# Mutations in a minibinder against a Burkholderiaceae dual OB-containing protein

The target is a dual OB-containing domain-containing protein from Burkholderiaceae, or possibly one domain of it.

Target sequence: MWTTEQQYHGNKGLPQVLDELKVPLLQANPHGCQTENWVLDATKWWQKTGTAKWSIAASYAENSPVLFVNAGSSKKGSNNEIPLAQSETLPSSLTLIRVDEINVQKFIYYEKVKLVGWFQYNGMGYGLDITDPVIESEYHTKDDGYYAIGESLLCISLSKPINKTNGDGLDYRYKLIAAVMPKPEEGA

Starting minibinder sequence: DITLIIFALQLEGDSIRLFFFFRVRDEDGKEVRASFYLSLSSDGKYELRLSGSKDDRAALAAALRRSQ

Predicted complex (target, then binder):
């Protein structure tokens, strides 16, 4: 849920994928010599300065041969899980890729809408849970089944550690599709 | 000022995370890439977390300082 403070300090409504923003930052807190603790200047507004063209966003896509590491598949996915210990050696938890197509599988699992994105990337098949809230909202009312989306940019993230309590009892991180950005038909 | 592009949003409890990818050329013209997210909680706290190698995070922090 988006806070009312952000609505009052920024543009109307919530931020959206491909919005261009200025985000005011304060210098890092001096208490530890760590730069990871930069904070927002809450006295200044977030400014939407535009919307990025898809073609500009596509220039950020990476050319990694695989998504992080392929170390296993869950029952309902493919190349989607990484043992926790192996995940701790990865240099990043985010990547952006371009794919020729993605198929969205919608189904109900334990009374919740589940969305899995199926795609090929560098000759490998992936089935990753979709967490993109726009797609979750759009697909909430659709019938179960498969829905084709053409060429897209995908933002892929790693989940927090998750314990397979009803499986091997070990901890894993899952690759997630955090956003699907379909290519506009007339280019960008 | 540096313009940032939102590449994803993630809802986590009473927080929202915005995901960014950053590209900048250093003083030698070499491209530096990094990823990071910005978390906003319902209690008004804001956090910026950098991802990537130690060198890439340092280059991003320097580029952000130059843009201020």
């Amino acid at each position: 849920m988006w806070t009312t403070e952000q609505q009052y300090h920024g543009n109307k409504g919530l931020p959206q994928v491909l919005d261009e923003l200025k985000v005011p930052l304060l210098q890092a807190n001096p208490h530890g010599c760590q730069t990871e603790n930069w904070v927002l200047d809450a006295t200044k507004w977030w400014q939407k300065t535009g919307t990025a063209k898809w073609s500009i966003a596509a220039s950020y896509a990476e050319n990694s041969p695989v998504l992080f590491v392929n170390a296993g598949s869950s029952k309902k996915g493919s190349n989607n899980e990484i043992p926790l210990a192996q995940s701790e050696t990865l240099p990043s938890s985010l990547t952006l890729i371009r794919v020729d197509e993605i198929n969205v599988q919608k189904f109900i699992y334990y009374e919740k809408v589940k969305l899995v994105g199926w795609f090929q990337y560098n000759g490998m098949g992936y089935g990753l849970d979709i967490t993109d809230p726009v797609i979750e909202s759009e697909y909430h009312t659709k019938d179960d089944g498969y829905y084709a989306i053409g060429e897209s940019l995908l933002c892929i993230s790693l989940s927090k550690p998750i314990n397979k309590t009803n499986g091997d009892g070990l901890d894993y991180r899952y690759k997630l599709i955090a956003a699907v950005m379909p290519k506009p038909e007339e280019g960008a | 000022d540096i313009t940032l592009i939102i590449f994803a949003l993630q809802l986590e409890g009473d927080s929202i995370r915005l995901f960014f990818f950053f590209r900048v050329r250093d003083e030698d013209g070499k491209e530096v890439r990094a990823s990071f997210y910005l978390s906003l909680s319902s209690d008004g706290k804001y956090e910026l977390r950098l991802s990537g190698s130690k060198d890439d995070r340092a280059a991003l922090a320097a580029a952000l300082r130059r843009s201020q």

All structures and outcomes below are computed predictions, not laboratory measurements.

Round 1. L50F leaves predicted binding about the same. In the binder's fourth strand, L50 only grazes target T35, while the larger phenylalanine packs against target E36. Binder L64 and Q68 also pick up packing with target V39 and L25, respectively, but the added contacts bring no clear benefit. The starting design remains the parent.

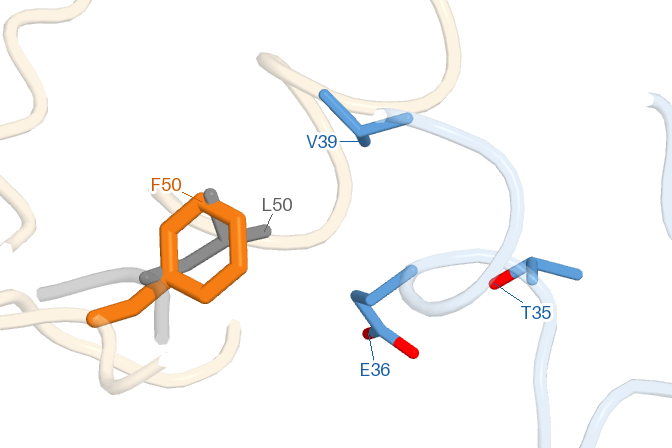
Binder mutation L50F near target T35, E36 and V39, with the old side chain in gray, the new one in orange and target residues in blue. Dashes in these pictures mark polar contacts in a single prediction; only those that persist from model to model count as bonds in the text.

Round 2. T3R/I6V/S51E makes predicted binding stronger. In the fourth strand, S51 hardly reaches target P91, S92 and S93, whereas the longer glutamate packs on both serines and hydrogen-bonds to them. In the first strand, V6 keeps the backbone hydrogen bonds to target L18 and D19 and trades packing on P15 for Q16. The loop residue R3 lands near the like charge of target K22, and binder Q10 gains hydrogen bonds to target T131. Matching glutamate to the serine hydroxyls is a plausible source of the gain, although no mutation is tested alone. This design becomes the parent.

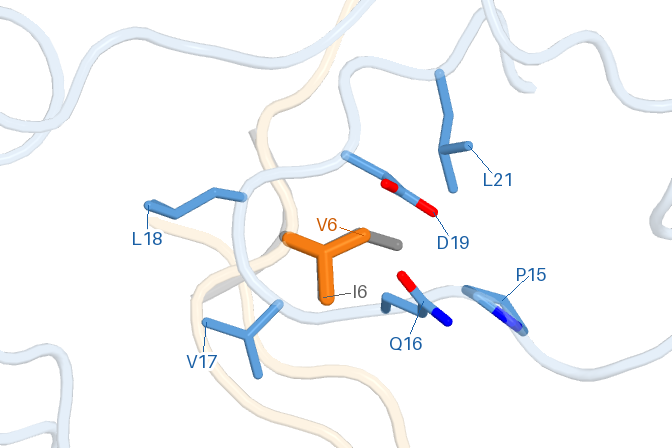
Binder mutation I6V alongside target P15, Q16, V17, L18, D19 and L21.

Round 3. With I5E/L9F/R65H, predicted binding is much weaker, and the binder has no reliable placement on the target. In the parent, first-strand I5 packs among target L18, A52 and Y60, L9 rests on target L14, and R65 in the helix just brushes target Q27. Putting a carboxylate into the hydrophobic surroundings of I5 is probably costly, but there are no new contacts from which to judge the individual mutations. The parent is kept.

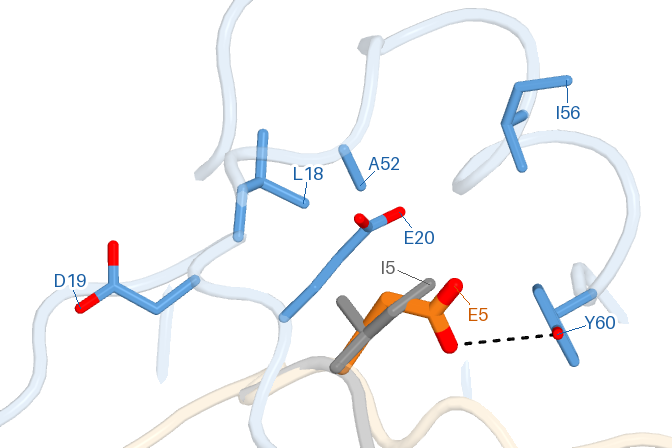
Binder mutation I5E with target L18, D19, E20, A52, I56 and Y60.

Round 4. I2L/L4F/Y46Q gives stronger predicted binding. At the start of the first strand, F4 retains the backbone hydrogen bond to target L21 and the packing on V23, and its ring extends to L25. The loop residue L2 gives up the contacts that I2 makes with target V23, L25 and W38. In the fourth strand, Q46 still packs on target V39 and hydrogen-bonds to the backbone of target L40, though it no longer packs on that leucine. The larger ring at position 4 may cover this hydrophobic patch better, but the credit cannot be divided. All three mutations carry forward.

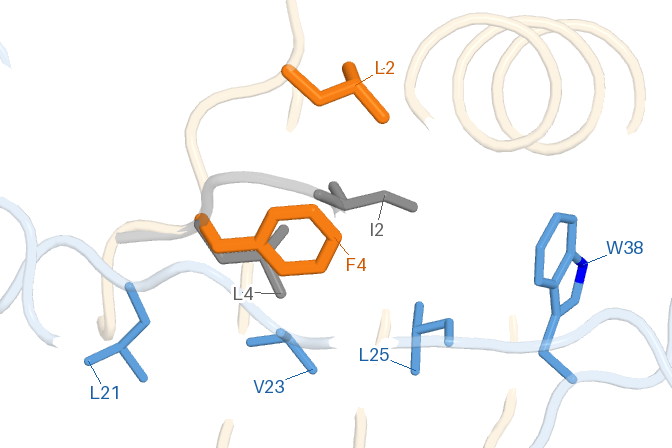
Binder mutations L4F and I2L beside target L21, V23, L25 and W38.

Round 5. L40F/R57K/Q68E makes predicted binding much weaker. In the third strand, binder L40 packs on target T4 and L40, and the phenylalanine exchanges T4 for W46. In the helix, R57 has only a marginal contact with target T35, and K57 has no consistent one. At the C terminus, E68 loses the hydrogen bond from Q68 to the backbone of target L25. Glutamate lacks the amide donor of glutamine, which may matter here, as may the added bulk at position 40. The parent is unchanged.

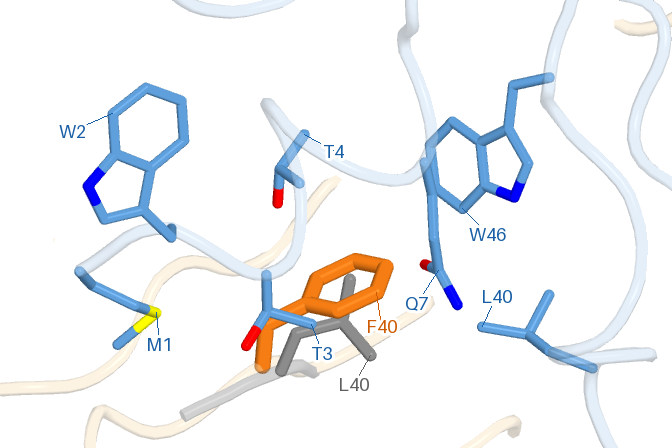
Binder mutation L40F among target M1, W2, T3, T4, Q7, L40 and W46.

Round 6. For S35E/F36Y/S42T, predicted binding is far weaker. In the third strand, S35 hydrogen-bonds to target S92 and packs on L94. Glutamate keeps the packing, loses the hydrogen bond and brings a negative charge close to target E62. Its neighbor Y36 loses the packing of F36 on target L25, while loop position 42 makes little contact in either form. Charge repulsion and poorer coverage of L25 are both reasonable explanations, and a new salt bridge between binder R33 and target E62 does not rescue the design. The mutations are dropped.

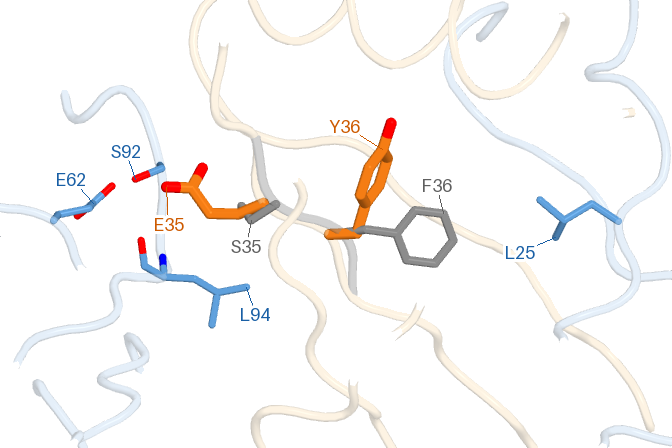
Binder mutations S35E and F36Y with target L25, E62, S92 and L94.

Round 7. L9F on its own yields weaker predicted binding. In this parent, first-strand L9 packs on L14 and P15 in a target loop. The phenylalanine lies against target V17 and P133 instead, and the adjacent binder Q10 loses its hydrogen bond to target T131 and its packing on A178. The ring may be too bulky for the place that leucine occupies. The effect is milder than in round 3, which suggests that the other mutations contributed there, although the parents differ. L9 stays.

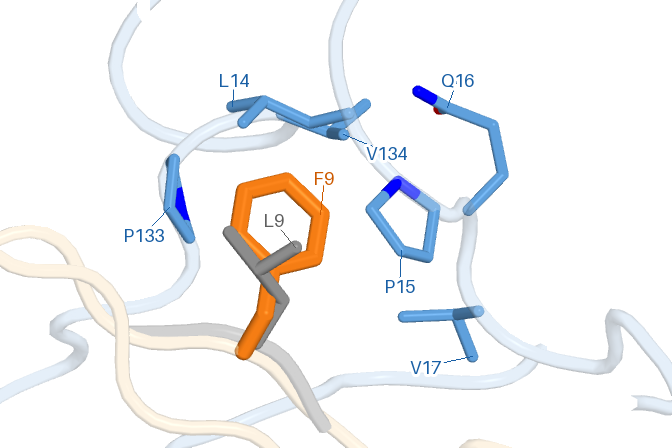
Binder mutation L9F near target L14, P15, Q16, V17, P133 and V134.

Round 8. L9I produces no clear change in predicted binding. Isoleucine also leaves target L14 and P15, packing on Q16 and V17, and binder Q10 loses the same contacts as in round 7. Those losses alone are therefore unlikely to explain the cost of phenylalanine. Side-chain size or shape fits both results better, with an aliphatic residue tolerated and an aromatic ring disfavored. The parent is retained.

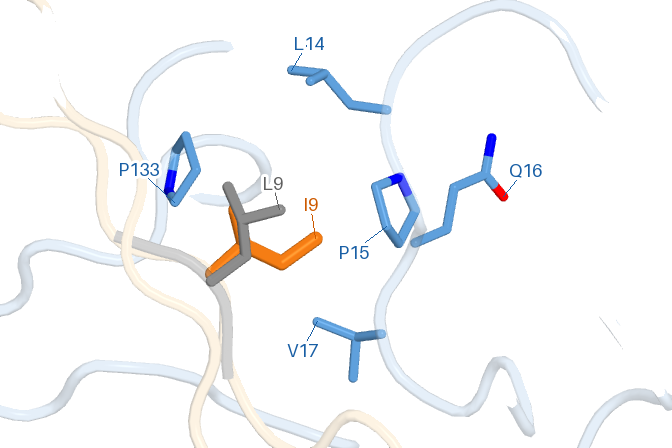
Binder mutation L9I with target L14, P15, Q16, V17 and P133.

Round 9. S41R/L48K/G52M leads to much weaker predicted binding. In the fourth strand, L48 packs on target W38 and V39. Lysine stays on W38 and hydrogen-bonds to its backbone, but it loses V39 and places a charge at a hydrophobic patch. In the following loop, G52 makes a backbone hydrogen bond with target P91 that M52 does not, perhaps because the loop needs the flexibility of glycine. Third-strand position 41 goes from a faint contact with target W2 to nothing consistent. Either L48K or G52M could account for much of the loss, and none of the mutations is kept.

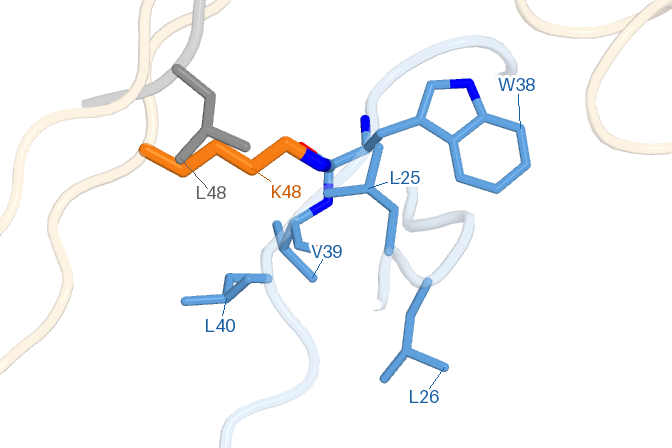
Binder mutation L48K near target L25, L26, W38, V39 and L40.

Round 10. With Y37R, predicted binding is stronger. In the third strand, Y37 packs on target L94. Arginine preserves that packing and adds a hydrogen bond to target S93. Its aliphatic stem and polar tip appear well suited to a spot where a leucine adjoins a serine. Elsewhere, binder Q10 gains hydrogen bonds to the backbone of target T131 and A178, and Q68 packs on target L25. The gain belongs to this single mutation, though part of it may be indirect. The design becomes the new parent.

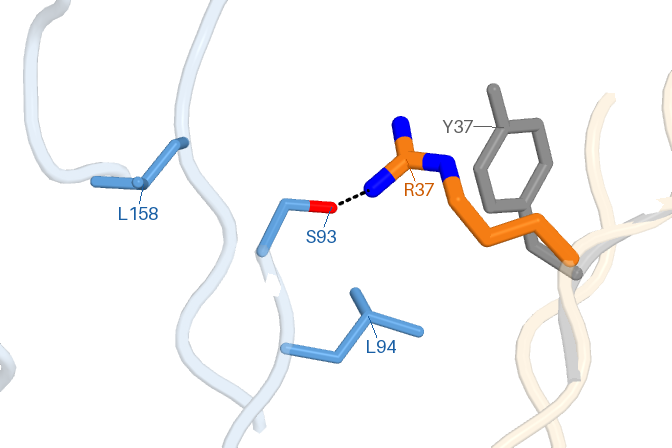
Binder mutation Y37R beside target S93, L94 and L158.

Round 11. F21Y results in much weaker predicted binding. In the second strand, F21 packs against target L94, T95, L96 and C155. Of these, tyrosine retains only L96, hydrogen-bonding to its backbone and shifting toward target Y60. Binder Q10 also loses the backbone hydrogen bonds gained in round 10. The hydroxyl seems to pull the ring out of a close-fitting, largely nonpolar site, at a cost that the new hydrogen bond does not repay. F21 is kept.

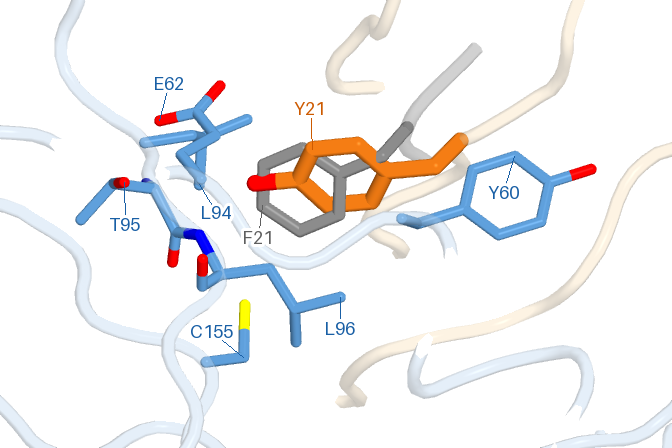
Binder mutation F21Y among target Y60, E62, L94, T95, L96 and C155.

Round 12. F4Y/F19H/L48F makes predicted binding weaker. Y4 keeps the contacts of F4 with target L21, V23 and L25. In the second strand, F19 spans target L94, C155, S157 and A178, while the smaller, more polar histidine loses S157 and A178. F48 stays on target W38 but exchanges V39 for L25. Reduced packing at position 19 is the likeliest cause, although the other mutations may share in it. The parent stands.

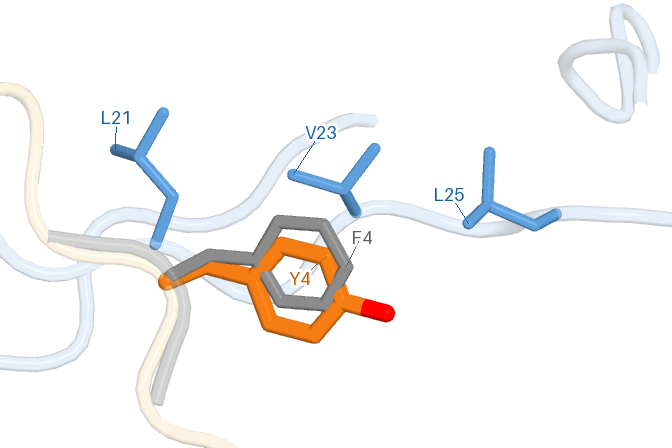
Binder mutation F4Y against target L21, V23 and L25.

Round 13. After F22T/L48I/L64M, predicted binding is essentially unchanged. Second-strand position 22 only skims target Y60 with either side chain. I48 reproduces the packing of leucine on target W38 and V39, and M64 in the helix keeps W38 while also reaching target L25. Of the replacements tried at position 48, only isoleucine preserves the V39 contact, which is consistent with an aliphatic preference, though each comes with other mutations. The parent is not replaced.

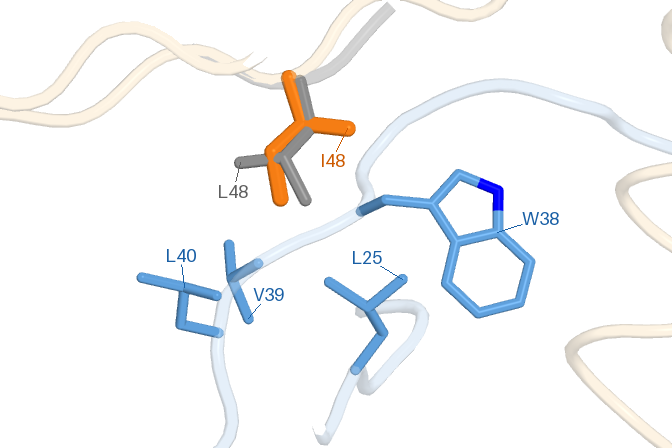
Binder mutation L48I with target L25, W38, V39 and L40.

Round 14. L9I, now in the parent carrying R37, leaves predicted binding at about the same level. Leucine packs on target L14, and isoleucine again moves to Q16 and V17, while binder V6 loses its own contact with Q16. The agreement with round 8 suggests that this target loop accommodates either aliphatic side chain. L9 remains in place.

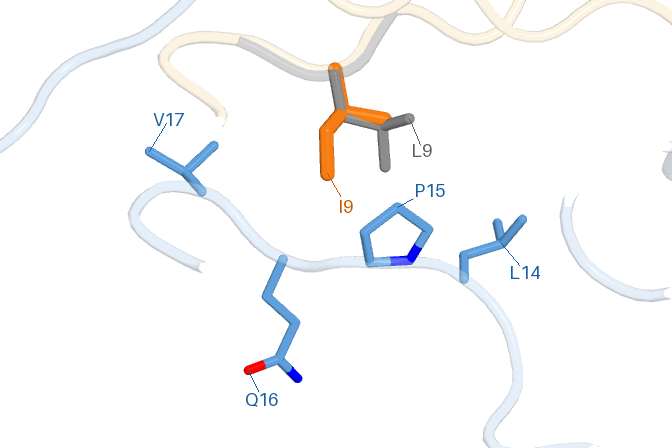
Binder mutation L9I beside target L14, P15, Q16 and V17.

Round 15. With F7Q, predicted binding is far weaker. In the first strand, F7 packs among target A57, Y60, L96 and M181. Glutamine loses all of these and touches only C155. Binder F21 picks up target A57 and Y60, while binder I5 loses Y60, so the neighboring packing rearranges too. A flexible polar side chain apparently cannot fill the hydrophobic pocket that the ring occupies. The mutation is discarded.

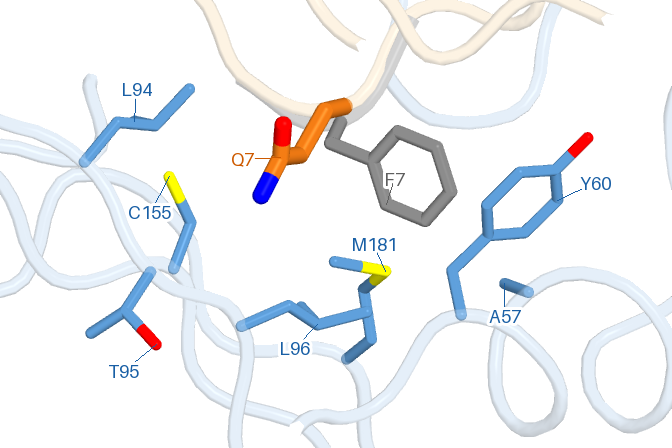
Binder mutation F7Q with target A57, Y60, L94, T95, L96, C155 and M181.

The best design is the one from round 10, which carries I2L/T3R/L4F/I6V/Y37R/Y46Q/S51E. Its predicted binding is much stronger than that of the starting design.

Final minibinder sequence: DLRFIVFALQLEGDSIRLFFFFRVRDEDGKEVRASFRLSLSSDGKQELRLEGSKDDRAALAAALRRSQ

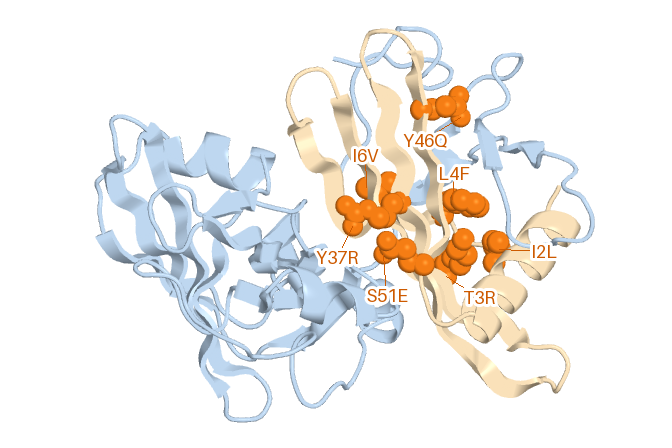
The final complex, with the target in pale blue, the binder in pale orange and the side chains that differ from the start as orange spheres.

The predictions favor a binder whose first strand pairs with the target backbone at L18, D19 and L21, through binder positions 4 and 6, and whose hydrophobic side chains cover the adjoining surface. The clearest requirements are phenylalanine at position 7, against target A57, Y60, L96 and M181, and phenylalanine at position 21, against target L94, T95, L96 and C155. Leucine or isoleucine serves at position 9. Evidence from combined mutations also supports binder I5 near target Y60, F19 near target C155 and A178, F4 and F36 on target L25, and an aliphatic residue at position 48 on target W38 and V39.

Polar contacts are favored along the target loop from P91 to S93, most clearly through binder R37 and probably through E51 and the backbone of G52. The predictions argue against glutamine at position 7, an added hydroxyl at position 21 and an aromatic ring at position 9. With less certainty, they also disfavor charges at the hydrophobic positions 5 and 48, an acidic residue at position 35 beside target E62, and a bulky replacement for G52.